# Mutating a nanobody against a Neorhizobium protein

The target was a putative transcriptional regulator from Neorhizobium.

Target sequence: MATLRINIATASDIIADFEASRNPGKPTYSFATWQDLHAALTPNRVAILAAMKNRGGMTMREVSRLVKRDFRPVHADLAGLLKIGLLDRHEAGVIFPYTDVHIDISDISKAA

Starting nanobody, numbered sequentially along the chain: EVQLVESGGGLVQAGGSLRLSCVASGISLAFGRNAWYRQPPGNERDWVATILGDKTVYADSVKGRFTVSRDNAKNTLYLQMNSLEPEDTATYYCWDNFKQIWGQGTLVTVSS

The two are predicted to dock like this:
């Protein structure tokens, strides 16, 4: 089982990662700011990821039907998610290769 | 699937400059947390600089001399190294934090 971990990283977090890179822990997807996270993880995009959990690879049309939205806006959301690396290409189309998503924004002041 | 390839290393005299490149395939660097590390001969790998979004953070030993940047159209990370000193001699590595992938490295030798 794979968990996608998302946070907002500060300069202090980045410096601390030097030690983590020598002894890497679990991979974490970091945004520089809350604004970047908010722009990348819109409600529509989060709904896509939630729907794709535990489903394996699927075509973009299958995703559109799964979330019951028009294909063109879903295709745009999927392209954006592929570009930022939160979705992967798959032989069958696209895949969300995680079973859970954990978002840590415990210090919201980092977003400012 | 995901690959980072460094280039631009070589022999340079003290006070000189070099620009290192890291070309990515299989992921977009536009939104990632990416770093340069270096390994001096006979020593452990040391952190040099990190880029995340518009944030750049540098090790104290390179501040003011090195600049990390990214060209999203070429999917390439750069390290501009100015005012090089013999202690900058090392193999320089590109790193992607999310995929936890190292490049093969490029050797920089700074002669006095």
């Amino acid at each position: 089982m794979a968990t996608l971990r998302i946070n907002i990283a500060t300069a202090s977090d980045i410096i601390a990662d030097f030690e983590a890179s020598r002894n890497p822990g679990k991979p974490t997807y970091s945004f520089a700011t809350w604004q970047d996270l908010h722009a990348a993880l819109t409600p529509n995009r989060v709904a896509i990821l939630a729907a794709m959990k535990n489903r394996g690879g699927m075509t973009m049309r299958e995703v559109s039907r799964l979330v019951k939205r028009d294909f063109r806006p879903v295709h745009a959301d999927l392209a954006g998610l592929l570009k930022i690396g939160l979705l992967d290409r798959h032989e069958a189309g696209v895949i969300f290769p995680y079973t859970d998503v954990h978002i840590d924004i415990s210090d919201i002041s980092k977003a400012a | 699937e995901v690959q980072l390839v460094e280039s631009g290393g070589g022999l340079v005299q003290a006070g000189g400059s070099l620009r290192l490149s890291c070309v990515a395939s299989g992921i977009s660097l536009a939104f990632g947390r990416n770093a340069w590390y270096r390994q001096p001969p006979g020593n452990e790998r040391d952190w040099v600089a990190t880029i995340l979004g518009d944030k750049t953070v540098y090790a104290d030993s390179v501040k003011g001399r090195f600049t990390v940047s990214r060209d999203n159209a070429k999917n390439t990370l750069y390290l501009q190294m100015n005012s090089l000193e013999p202690e900058d001699t090392a193999t320089y590595y590109c790193w992607d934090n999310f995929k936890q992938i190292w490049g093969q490295g490029t050797l920089v030798t700074v002669s006095s």

All structures and binding effects were predicted by computer rather than measured.

## Round 1

The CDR3 mutation p.Phe98Tyr had a strongly negative predicted effect. Binder Phe98 had rested against target Leu4, Thr28 and Tyr29, but the mutant could not be placed reliably. The added hydroxyl may have been hard to accommodate there.

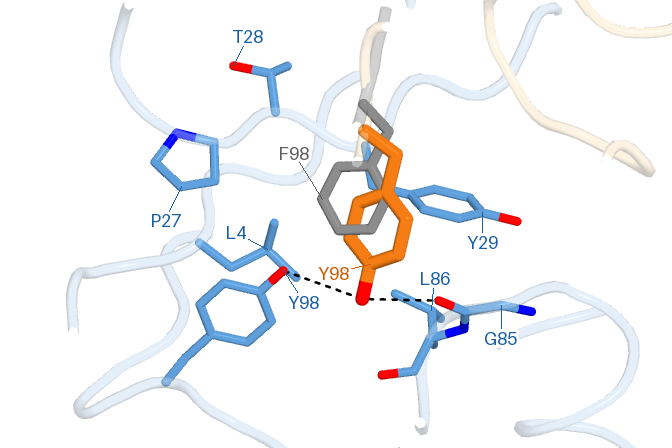
Binder p.Phe98Tyr is shown near target Leu4, Thr28 and Tyr29, with the old side chain gray, the new one orange and target residues blue. Throughout, dashed lines are the polar contacts of just the one model drawn; the text counts only contacts that most of the models share.

## Round 2

For p.Phe31Trp + p.Phe98Tyr + p.Lys99Arg + p.Gln100His, the predicted effect was negative. Binder Trp31 kept the contact with target Ile84, and Arg99 the salt bridge to target Asp88. Binder Tyr98 left target Thr28 but hydrogen-bonded to the Leu86 backbone, while binder His100 bonded to the backbone of target Gly25 and Lys26. Extra hydrogen bonds did not ensure a better design, although the accompanying mutations apparently softened the cost of tyrosine.

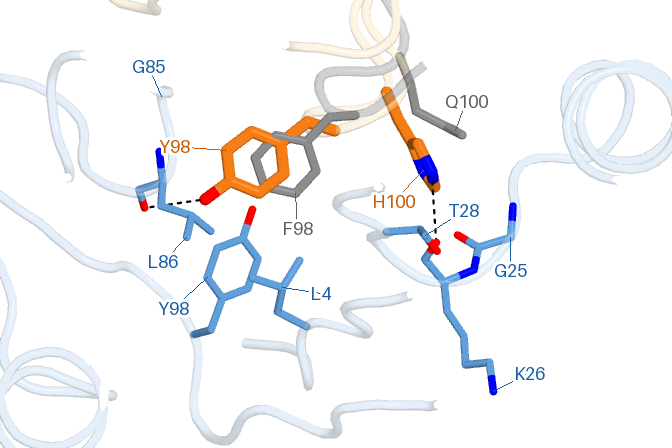
Binder p.Phe98Tyr + p.Gln100His appears with target Leu4, Gly25, Lys26 and Leu86.

## Round 3

In CDR2, p.Leu52Glu was predicted to be roughly neutral. Leucine had touched target Ala9, Ser30 and Ala32; glutamate kept Ala9 and hydrogen-bonded to Ser12 and Ser30. The nanobody shifted, separating its Phe31 from target Ile84, so polar gains may have been offset by lost packing. The parent sequence stayed unchanged.

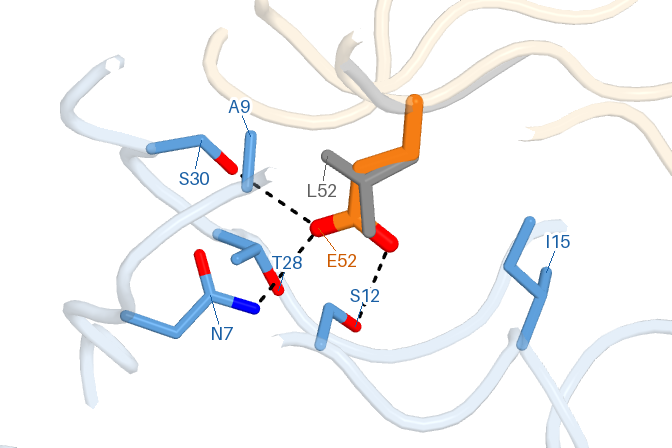
Binder p.Leu52Glu is drawn near target Ala9, Ser12 and Ser30, with the old binder overlaid on the new pose.

## Round 4

The pair p.Arg33Glu + p.Leu52His had a positive predicted effect and entered the parent sequence. In CDR1, Arg33 had formed a salt bridge with target Asp17 and a hydrogen bond with Ser30, whereas Glu33 only grazed the target. Binder His52 lay against target Ser30, Phe31 and Ala32, hydrogen-bonding to the Ser30 and Ala32 backbone. Elsewhere, binder Ser28 gained a backbone-to-backbone bond with target Lys83.

Histidine's bonds may have helped, or removing the long arginine may have let the surfaces settle together. This round could not separate the two.

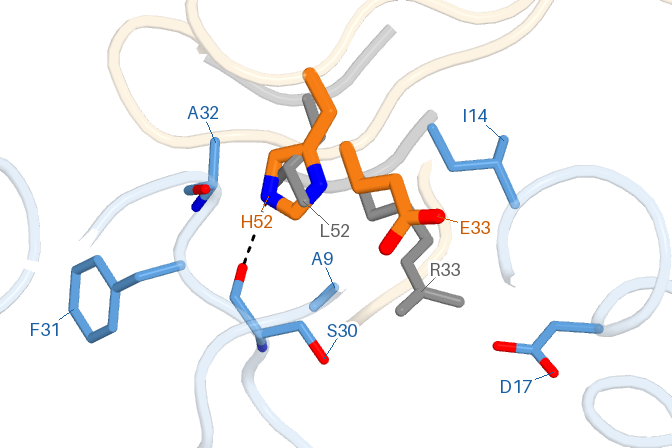
Binder p.Arg33Glu + p.Leu52His is shown with target Asp17, Ser30, Phe31 and Ala32.

## Round 5

Reversing a CDR2 charge with p.Lys55Glu gave a negative predicted effect. Lysine had hydrogen-bonded to the backbone of target Ala32. Glutamate, which cannot donate to a backbone carbonyl, lay against target Ala11 instead. Binder His52 also lost its bond to Ala32, suggesting that the lysine helped seat the loop.

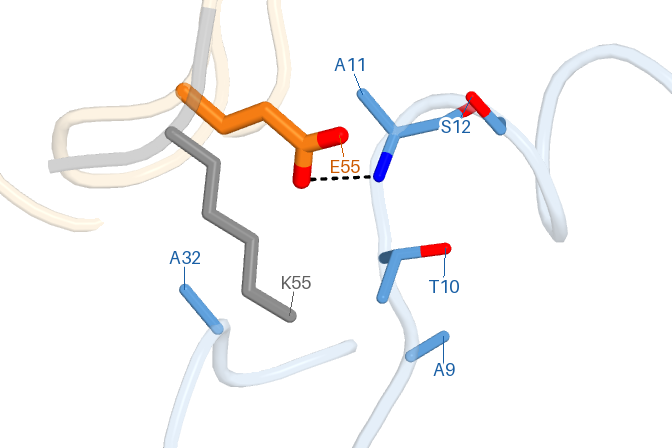
Target Ala9, Ala11 and Ala32 are drawn around binder p.Lys55Glu.

## Round 6

With p.Val57Phe, the predicted effect was positive, and the mutation was carried forward. This CDR2 valine had reached only target Ile15, while the larger ring spanned Ala11, Ile14 and Ile15, a nonpolar helical face. Binder Glu33 and Ala35 also gained contact with target Phe18, and binder Trp47 with target Glu19. Fuller coverage of this surface probably explained the gain.

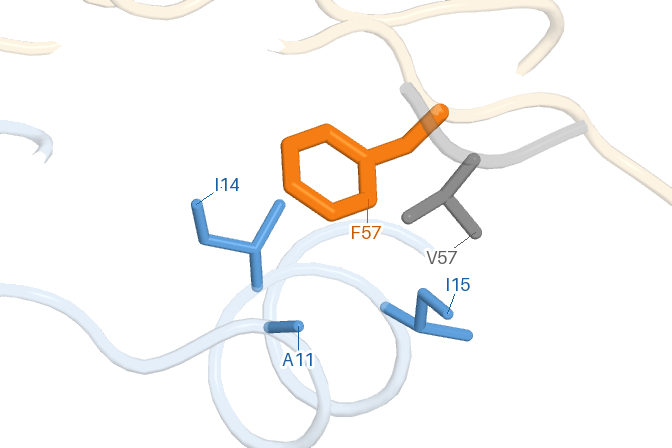
Binder p.Val57Phe appears beside target Ala11, Ile14 and Ile15.

## Round 7

Introducing p.Ala30Trp + p.His52Trp produced a large negative predicted effect. Binder Trp30 leaned on target Lys83 and Ile84, where alanine had made little contact. Binder Trp52 reached target Ala9 and Thr10 but lacked histidine's bond to Ala32. Binder Lys55 lost its bond to that residue too, and Thr50 parted from target Ile14. The added bulk may have displaced CDR2, though neither tryptophan was tested alone.

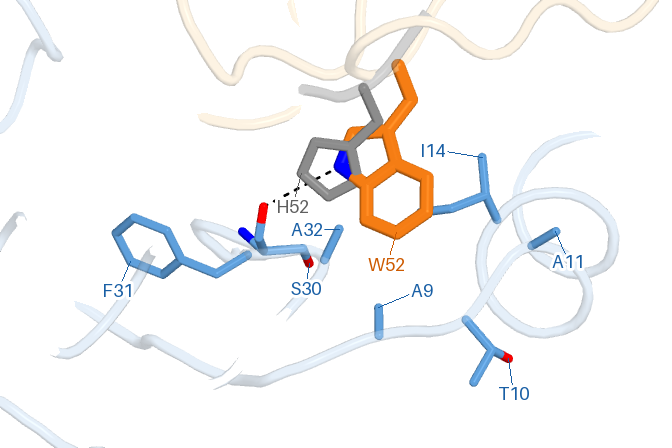
Binder p.His52Trp is shown among target Ala9, Thr10, Ile14, Ser30 and Ala32.

## Round 8

The predicted effect of p.Phe98Ile was strongly negative. No dependable complex emerged to compare with phenylalanine's packing against target Leu4, Thr28 and Tyr29. Hydrophobicity alone seemed insufficient, perhaps because a branched side chain could not fit like a flat ring.

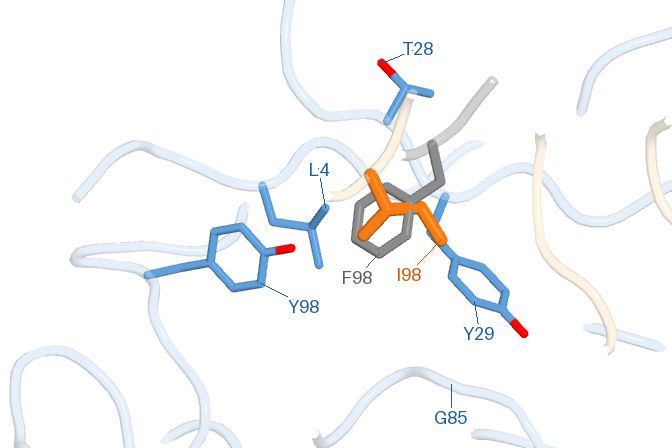
Target Leu4, Thr28 and Tyr29 are drawn beside binder p.Phe98Ile.

## Round 9

Tried again, now alongside binder Phe57, p.Lys55Glu had a strongly negative predicted effect. Glutamate found no lasting partner, and the bonds from binder positions 55 and 52 to target Ala32 again disappeared. The contacts did not clearly explain why the penalty was larger this time.

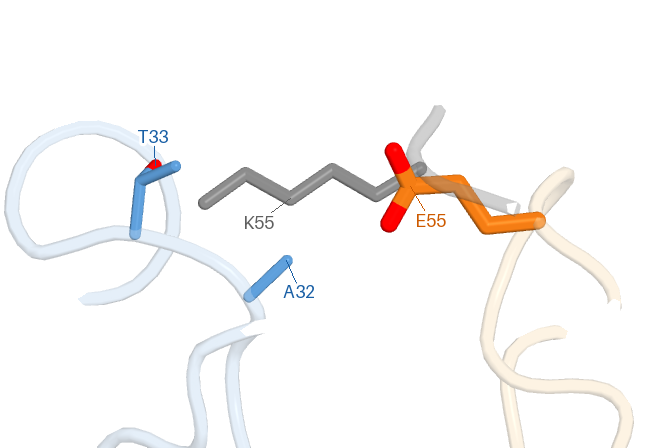
Binder p.Lys55Glu appears with target Ala32 and Thr33.

## Round 10

Together, p.Ala30Ser + p.Phe31Ile + p.Phe98Tyr + p.Lys99Gly had a sharply negative predicted effect. The nanobody docked differently. Its residue 31 moved from target Phe31, Asp36 and Ile84 to Asp88, Ile95 and Pro97, and its residue 98 moved to target Met1 and Pro97. Glycine could not retain the salt bridge to target Asp88. Altering several anchors at once probably undermined the original arrangement.

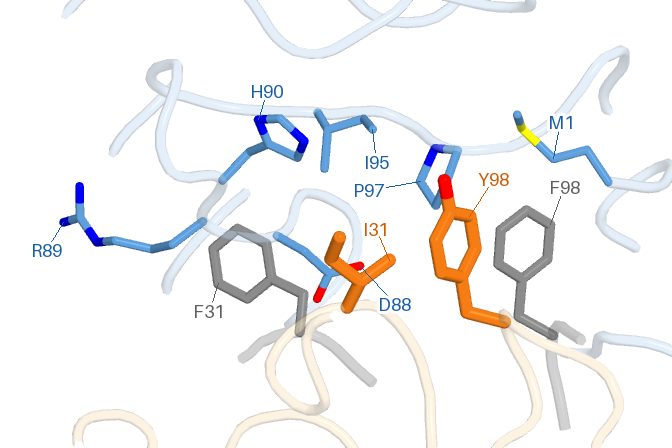
Binder p.Phe31Ile + p.Phe98Tyr is shown near target Met1, Asp88, Ile95 and Pro97, with the old binder overlaid on the new pose.

## Round 11

For p.Ser28Trp + p.Phe31Leu + p.Phe57Thr + p.Asn97Gly, the prediction was strongly negative. In the parent sequence, Ser28 had bonded to the backbone of target Lys83, Asn97 had touched target Phe18, and both phenylalanines had covered largely nonpolar patches. The mutant's placement was too uncertain to show which loss mattered.

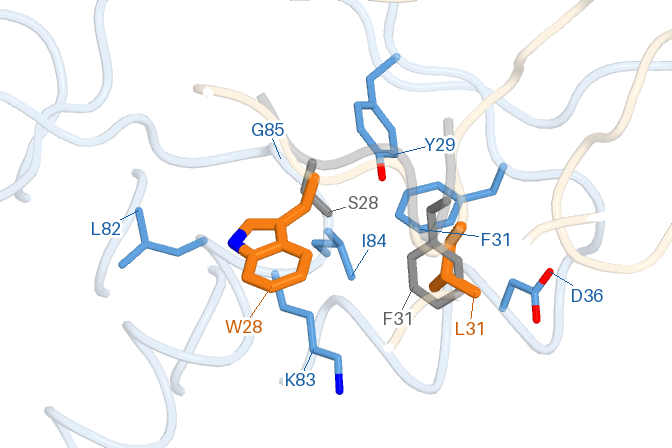
Binder p.Ser28Trp + p.Phe31Leu is drawn with target Phe31, Asp36, Lys83 and Ile84.

## Round 12

The combination p.Ala30Glu + p.Thr50Met + p.His52Ile + p.Phe98Thr had a large negative predicted effect. No trustworthy binding mode was found. Losing the binder's Phe98 ring was a plausible cause, but the mutations also replaced Thr50, which had touched target Ile14 and Phe18, and the hydrogen-bonding His52.

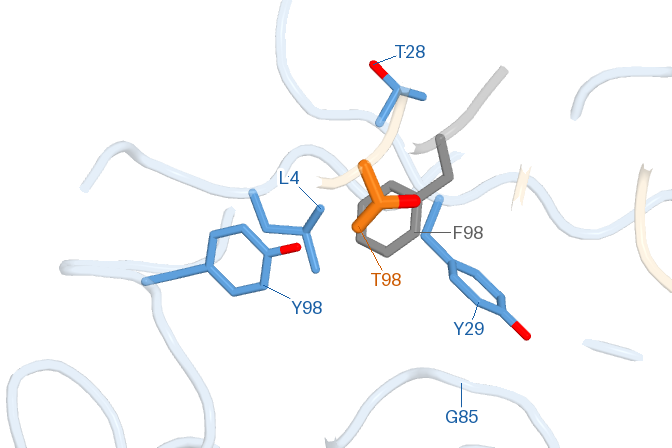
Binder p.Phe98Thr appears near target Leu4, Thr28 and Tyr29.

## Round 13

On its own, p.Phe98Ser gave a strongly negative predicted effect. The complex could not be modelled with confidence. Small, polar serine presumably could not fill the ring's place against target Leu4, Thr28 and Tyr29.

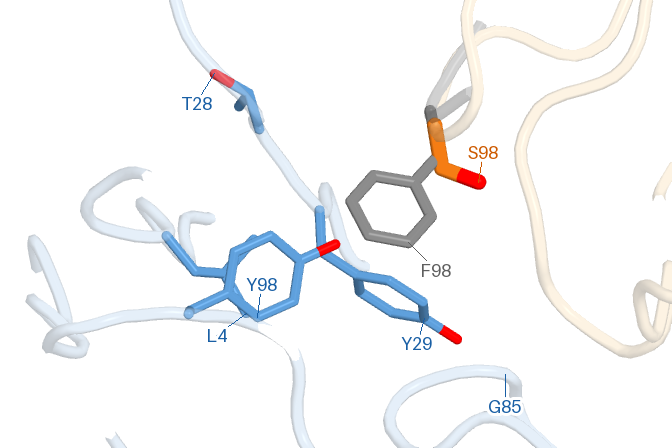
Binder p.Phe98Ser is overlaid on the parent's pose beside target Leu4, Thr28 and Tyr29.

## Round 14

When p.Phe98Ile + p.Lys99Leu was tested, the predicted effect was heavily negative. The nanobody's position was again unresolved. Leucine removed the charge that had paired with target Asp88 and failed to rescue the isoleucine mutation, which had been damaging by itself.

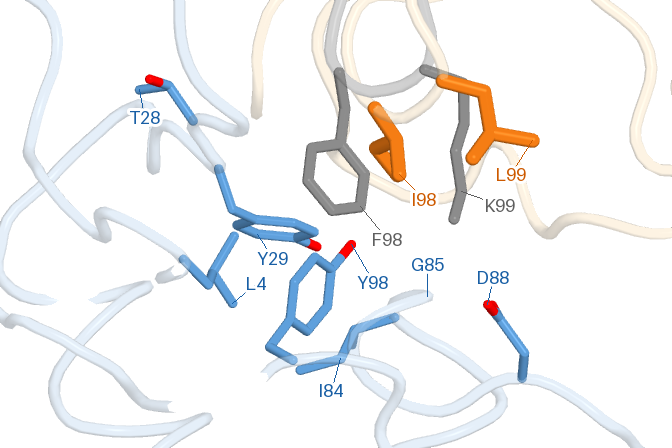
Binder p.Phe98Ile + p.Lys99Leu is overlaid on the parent's pose near target Leu4, Tyr29 and Asp88.

## Round 15

The set p.Ala30Glu + p.His52Leu + p.Thr56Pro + p.Phe57Val had a positive predicted effect and defined the new parent sequence. The restored binder Leu52 kept histidine's packing against target Ile14, Ser30, Phe31 and Ala32 without its hydrogen bonds. The restored Val57 now covered target Ala11, Ile14 and Ile15, as phenylalanine had.

Neither Glu30 nor Pro56 of the binder touched the target consistently, so the contacts did not readily explain the gain. Proline may have stiffened CDR2 in a useful shape, but no mutation was isolated.

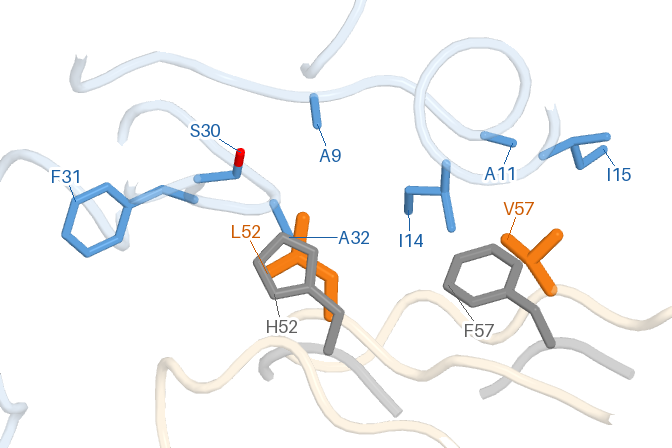
Binder p.His52Leu + p.Phe57Val is shown with target Ala11, Ile14, Ile15, Ser30 and Ala32.

## Round 16

The charge reversals p.Glu33Arg + p.Lys55Glu had a strongly negative predicted effect and were not kept. Binder Arg33 regained its salt bridge to target Asp17, but binder positions 33, 35 and 97 all lost contact with target Phe18. Binder Glu55 lacked lysine's bonds to the backbone of target Ala9 and Ala32. Because that mutation had already been harmful alone, arginine's share remained uncertain.

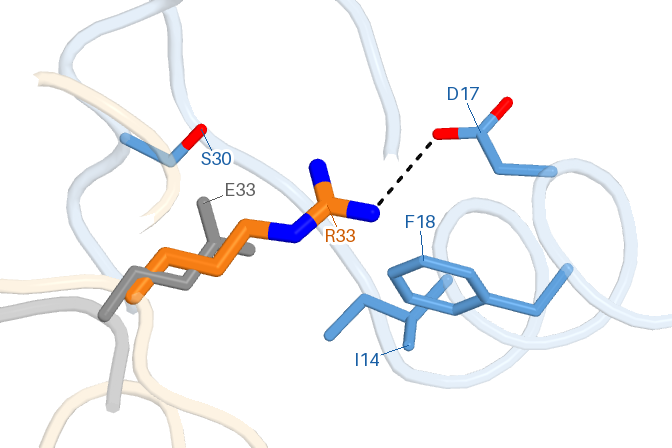
Binder p.Glu33Arg appears among target Ile14, Asp17, Phe18 and Ser30.

## What the target wants from a binder

The best design came from round 15. It differed from the start by p.Ala30Glu + p.Arg33Glu + p.Thr56Pro, and its predicted binding was far better.

Final sequence: EVQLVESGGGLVQAGGSLRLSCVASGISLEFGENAWYRQPPGNERDWVATILGDKPVYADSVKGRFTVSRDNAKNTLYLQMNSLEPEDTATYYCWDNFKQIWGQGTLVTVSS

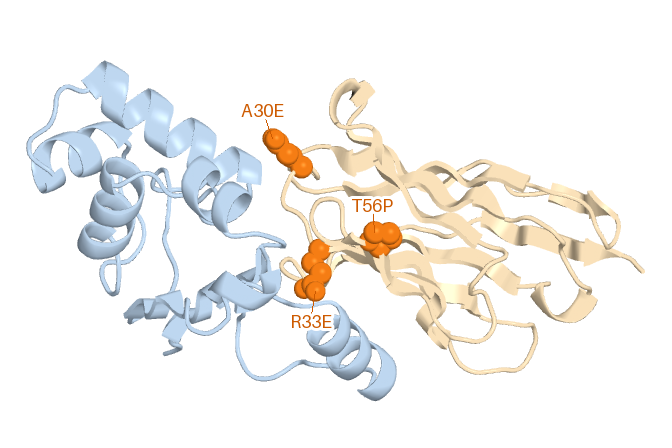
The final complex shows the target in pale blue and the binder in pale orange, with the side chains of p.Ala30Glu + p.Arg33Glu + p.Thr56Pro as orange spheres.

The predictions favored phenylalanine at binder position 98, against target Leu4, Thr28 and Tyr29, and lysine at position 55, donating hydrogen bonds to the target backbone. Single mutations supported both preferences.

They also favored broad coverage of the target's nonpolar helical surface. Binder Glu33, Ala35, Tyr37, Trp47, Thr50 and Asn97 gathered around target Phe18, while a hydrophobic residue at binder position 57 covered target Ala11, Ile14 and Ile15. Phenylalanine or valine served there, depending on the surrounding sequence, and medium-sized leucine or histidine served at position 52. Binder Ser28, Phe31 and Lys99 supplied a backbone bond to target Lys83, aromatic packing against Ile84 and a positive charge for Asp88, respectively, though these were only changed in combinations.

The predictions argued against replacing binder Phe98, even with tyrosine, and against glutamate at position 55. Less directly, they disfavored tryptophans at positions 30 and 52 together, and arginine at 33, whose salt bridge came with poorer coverage of target Phe18.